# Editing an antibody Fv against a lotus polygalacturonase inhibitor-like protein

Target, a polygalacturonase inhibitor-like sequence from Nelumbo nucifera: MLSGKIPKSFGHLNCEELYLSSNKLTGDASILLRENATMTSMILSWNRLDYDLSKIKFAKNLAFLDLSHNRIRRSIPKQITELDNLQLGYNLLCGMIPFGGKVQQLGARSFVHNLCLRGAPLPDCN

Starting Fv: VH: QVQLVESGGGLVKPGGSLRLSCAASGFTLSDKEMNWVRQAPGKGLEWVGRIPTLGGIDTTDHAAPVKGRFAISRDDSENTLYLQMNSLKTEDTAVYYCTTTAFVGIFNWYKYFDVWGQGTMVTVSS VL: DIQMTQSPSSLSASVGDRVTITCRAGQSVEDDLNWYQQKPGKAPKLLIYAASRLQSGVPSRFSGSGSGTDFTLTISSLQREDFATYYCQQLLYLSSFGGGTKVEIK

The site spanned strands, loops and a helical stretch of the target, mixing aromatic residues (Trp46, Tyr90) with histidines (His69, His113) and arginines (Arg71, Arg109). Binder residues are marked HC (heavy chain) or LC (light chain), and unmarked residues belong to the target. Numbering is sequential along each chain. All structures and changes in binding were predicted computationally, and none was measured.

## HC tyrosine 110 to arginine

In CDR-H3, HC Tyr110 only grazed Arg109. The arginine variant ranked worse and was dropped. Its side chain lay against Arg109, so repulsion between positive charges was the likely cost; HC Trp109 also lost contact with Gln87 and Arg109.

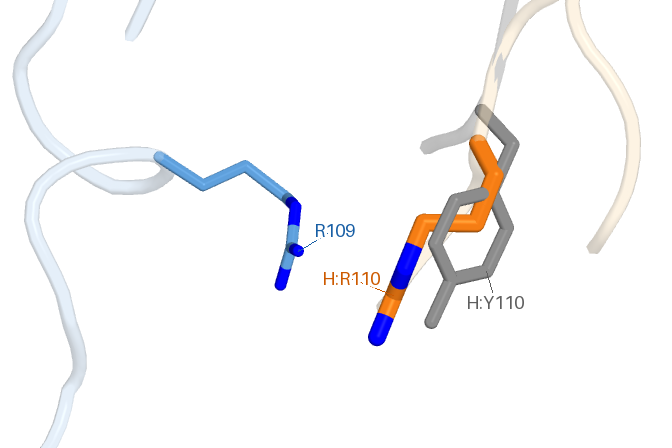
HC tyrosine 110 to arginine beside Arg109, with the old side chain gray, the new one orange and the target blue. In every panel, a dashed line is a polar contact in that particular model; the description keeps to bonds found in a majority of the models.

## LC aspartate 32 to phenylalanine

LC Asp32, in CDR-L1, made marginal contact with Arg109. With phenylalanine, the Fv was far less likely to bind, by the model. No reliable pose emerged. The acid may have offered a long-range attraction to Arg109 that a bulky, neutral ring could not.

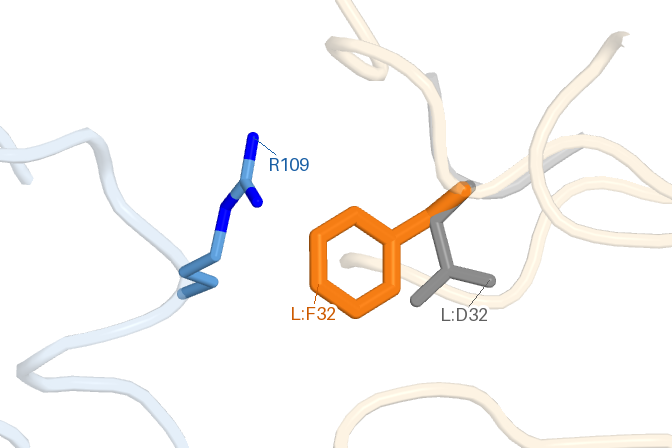
LC aspartate 32 to phenylalanine, with Arg109.

## HC lysine 111 to glutamate

HC Lys111, in CDR-H3, hydrogen-bonded to Tyr90 and His113. The charge reversal ranked better and became the working design. Glutamate kept the Tyr90 bond, while HC Arg50 came to rest on His113. HC Phe107 reached Asp66 and Asn85, and HC Trp109 left Gln87 and Arg109. Negative charge plausibly suited this arginine-bearing surface better.

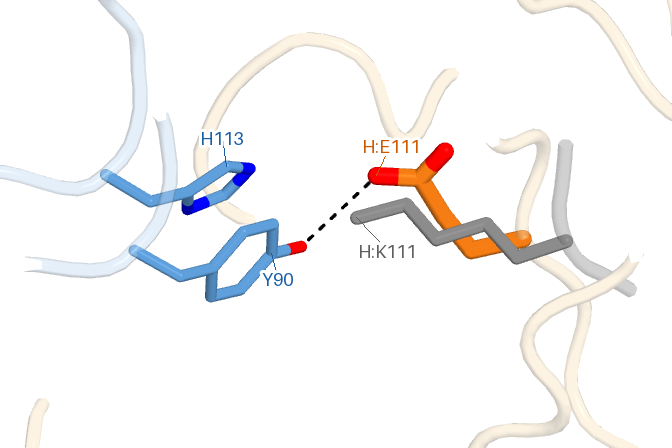
HC lysine 111 to glutamate, with Tyr90 and His113.

## LC leucine 92 to arginine

In CDR-L3, LC Leu92 nestled against Ala108, Arg109 and Val112, and its backbone hydrogen-bonded to His113. Arginine ranked far worse, and the model could not place the variant with confidence. A long, positive side chain probably fitted poorly in a partly nonpolar patch beside Arg109.

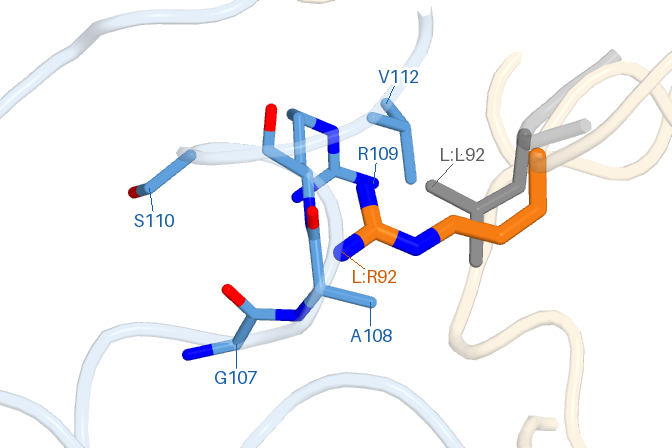
LC leucine 92 to arginine, overlaid on the earlier pose, with Gly107, Ala108, Arg109, Ser110 and Val112.

## HC leucine 54 to valine

HC Leu54, in CDR-H2, had no consistent contact with the target. This round left the ranking about level, and leucine stayed. Valine merely brushed Arg48, suggesting a peripheral position.

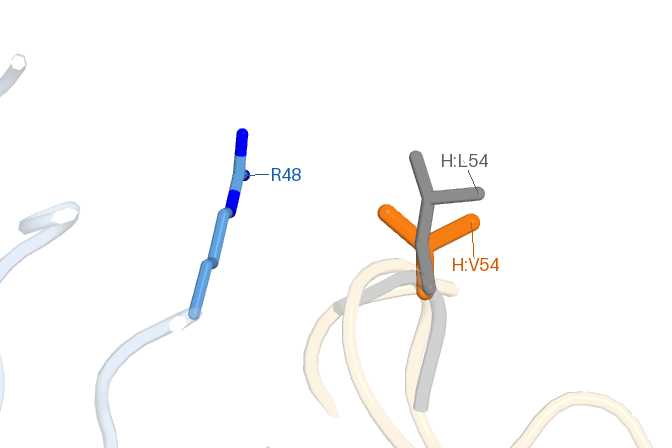
HC leucine 54 to valine, with Arg48.

## HC arginine 50 to tyrosine

HC Arg50, also in CDR-H2, lay against His113 and hydrogen-bonded to it. By the model, tyrosine made binding less likely. The ring scarcely reached His113, and HC Phe107 lost contact with Asp66, Asn85 and Gln87. Arginine's flexible reach to the histidine apparently mattered, so positive charge was not unwelcome everywhere.

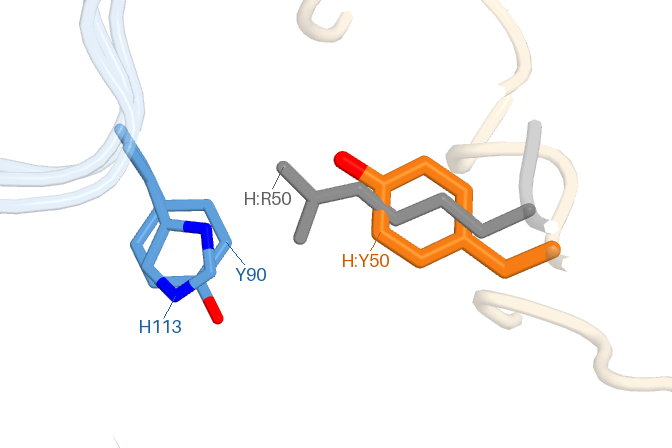
HC arginine 50 to tyrosine, with Tyr90 and His113.

## HC phenylalanine 103 to tyrosine

In CDR-H3, HC Phe103 rested on Trp46, His69 and Tyr90. Adding a hydroxyl made little difference to the ranking, and the edit was not kept. Tyrosine retained Trp46 and His69 but lost Tyr90, while HC Phe107 and HC Trp109 rearranged their contacts. The loop seemed able to absorb the change.

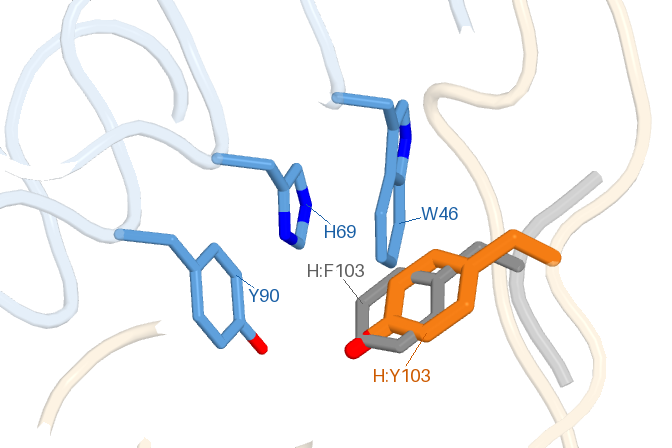
HC phenylalanine 103 to tyrosine, with Trp46, His69 and Tyr90.

## LC glutamate 30 to phenylalanine

LC Glu30, in CDR-L1, lay against Gly107 and Ala108, hydrogen-bonded to the Ala108 backbone and formed a salt bridge with Arg109. The variant ranked far below the working design and had no dependable pose. Phenylalanine can supply neither polar interaction, which likely explained the drop.

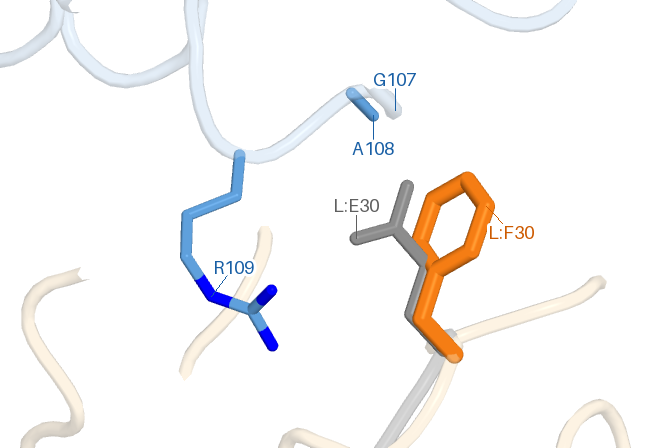
LC glutamate 30 to phenylalanine, overlaid on the earlier pose, with Gly107, Ala108 and Arg109.

## HC phenylalanine 107 to serine

HC Phe107, in CDR-H3, spread across Ile43, Leu65, Asp66, Asn85 and Gln87. Serine was about as likely to bind, by the model, and was not adopted. It made no lasting contact. The ring's packing, which shifted between variants, may have contributed little despite its extent.

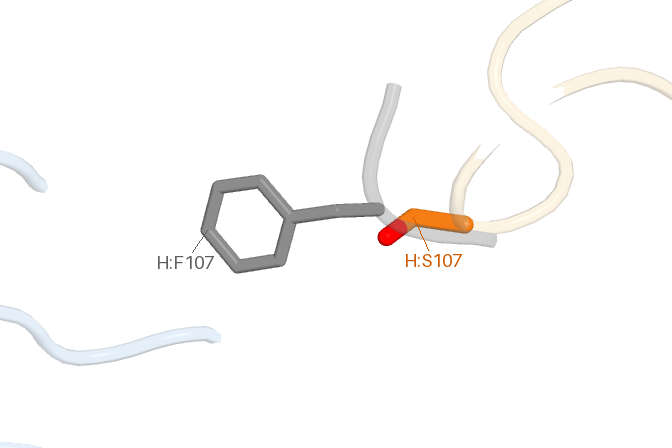
HC phenylalanine 107 to serine, with the old binder overlaid on the new pose and no target residue near enough to draw.

## HC glycine 56 to leucine

HC Gly56, in CDR-H2, skimmed Asn70 and Arg71. The ranking hardly moved, so glycine remained. Leucine only grazed Arg71, apparently finding no pocket to fill, and a new backbone hydrogen bond between HC Trp109 and Arg109 brought no evident benefit.

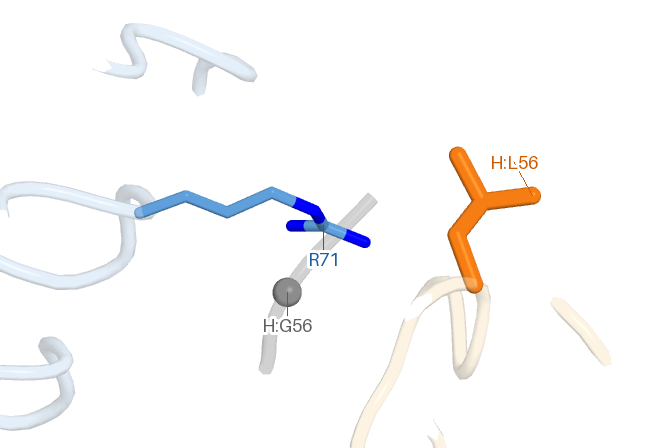
HC glycine 56 to leucine near Arg71, with the old binder overlaid on the new pose.

## HC isoleucine 57 to proline

The neighboring HC Ile57 leaned on the target's Leu92. Proline ranked about the same and was set aside. It had no persistent contact, while HC Leu54 moved onto Arg48. The Leu92 contact was either dispensable or offset by that gain.

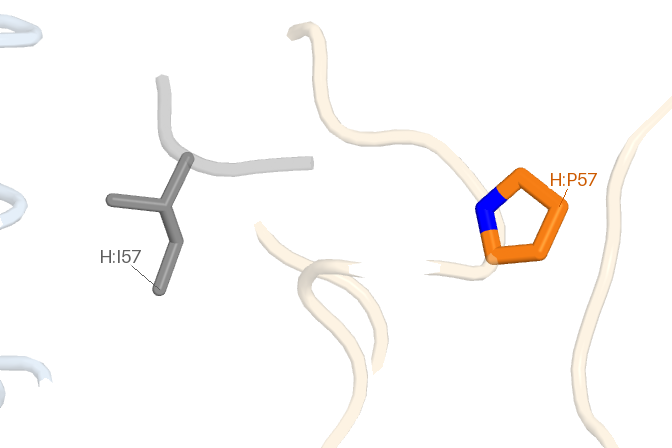
HC isoleucine 57 to proline, with the old binder overlaid on the new pose and no target residue within drawing range.

## HC glutamate 33 to glutamine

In CDR-H1, HC Glu33 touched Tyr90 only lightly. The neutral amide was more likely to bind, by the model, and joined HC Glu111 in the working design. Its own contact stayed faint, but HC Arg50 gained a hydrogen bond to Tyr90. HC Trp109 returned to Gln87 and Arg109 as HC Phe107 left Asp66, Asn85 and Gln87. The benefit was probably indirect, perhaps because removing the charge freed HC Arg50.

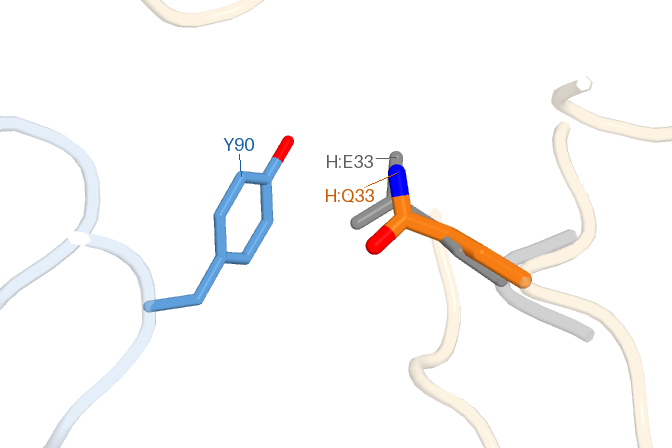
HC glutamate 33 to glutamine, with Tyr90.

## HC phenylalanine 103 to proline

HC Phe103 still lay on Trp46, His69 and Tyr90. Proline ranked better and was carried forward. It kept only the Trp46 contact, while HC Asp31 gained a salt bridge with Arg48 and HC Phe107 settled on Tyr19 and Ile43. HC Arg50 and HC Glu111 lost their hydrogen bonds to Tyr90, and HC Trp109 stopped packing against Arg109. Since tyrosine here had been neutral, proline may have helped through its compact ring or by restraining the loop.

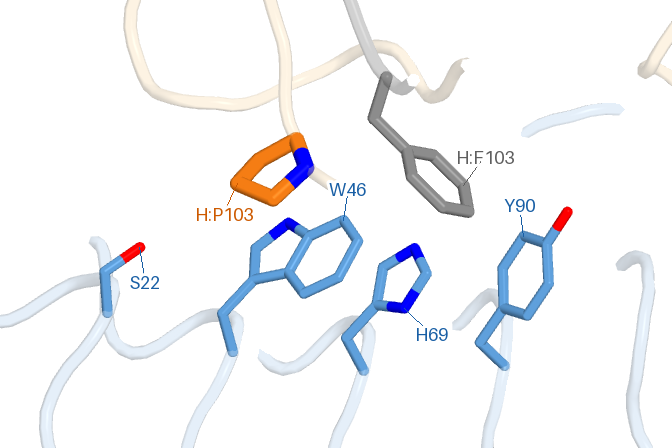
HC phenylalanine 103 to proline, with Ser22, Trp46, His69 and Tyr90.

## HC threonine 53 to aspartate

HC Thr53, in CDR-H2, sat at the fringe of Arg71. Aspartate left the ranking essentially unchanged and was not retained. It made a backbone hydrogen bond to Arg71 but no salt bridge, so the added charge apparently went unused.

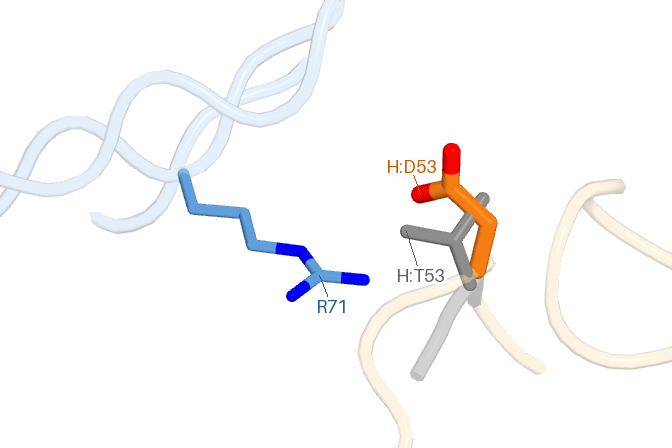
HC threonine 53 to aspartate, with Arg71.

## HC alanine 102 to glycine

HC Ala102, in CDR-H3, had slight contact with Trp46. Removing its methyl group made the Fv far less likely to bind, by the model. Glycine made no stable contact and the pose shifted. HC Pro103 left Trp46 and HC Asn108 lost hydrogen bonds to Tyr19 and Ser21. New contacts, including HC Val104 on Trp46, did not compensate. Glycine probably loosened a loop whose shape mattered.

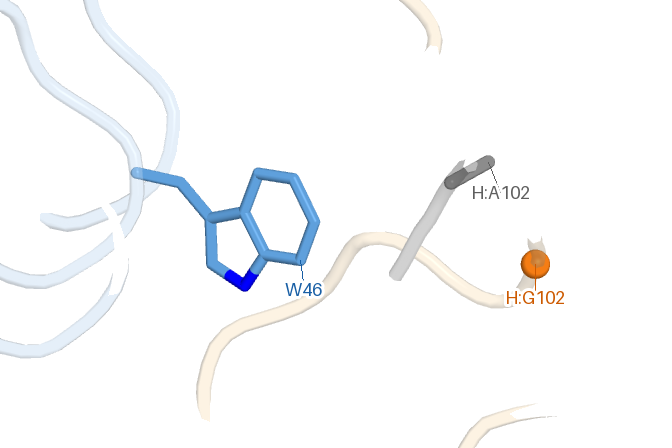
HC alanine 102 to glycine, with Trp46.

## The resulting design

The best design combined HC lysine 111 to glutamate, HC glutamate 33 to glutamine and HC phenylalanine 103 to proline. It ranked far better than the starting Fv, with a confidently predicted interface.

Final Fv: VH: QVQLVESGGGLVKPGGSLRLSCAASGFTLSDKQMNWVRQAPGKGLEWVGRIPTLGGIDTTDHAAPVKGRFAISRDDSENTLYLQMNSLKTEDTAVYYCTTTAPVGIFNWYEYFDVWGQGTMVTVSS VL: DIQMTQSPSSLSASVGDRVTITCRAGQSVEDDLNWYQQKPGKAPKLLIYAASRLQSGVPSRFSGSGSGTDFTLTISSLQREDFATYYCQQLLYLSSFGGGTKVEIK

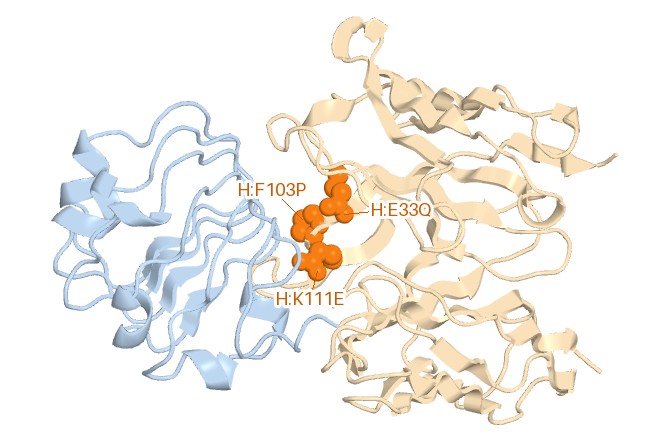
The final complex, with the target pale blue, the binder pale orange and the changed side chains as orange spheres.

## What the predictions favor

Around Gly107 to His113, the predictions favor acidic and nonpolar partners: LC Glu30 at the Ala108 backbone, LC Asp32 in a salt bridge with Arg109 in the final model, and LC Leu92 against Ala108 and Val112. They disfavor phenylalanine in place of either acid, and arginine at LC 92 or HC 110. His113 is better served by arginine than tyrosine at HC 50.

Around Trp46, His69 and Tyr90, they favor glutamate at HC 111, neutral glutamine at HC 33, and an apparently restrained CDR-H3 with alanine rather than glycine at HC 102 and proline at HC 103. That loop also presents HC Asn108 to Tyr19, Ser21 and Ser22, and HC Trp109 to Phe64 and Asp66, although neither position was edited.

HC 53, 54, 56, 57 and 107 tolerated the substitutions tried. Charge placement and loop shape appear to matter more to predicted binding than the extent of packing.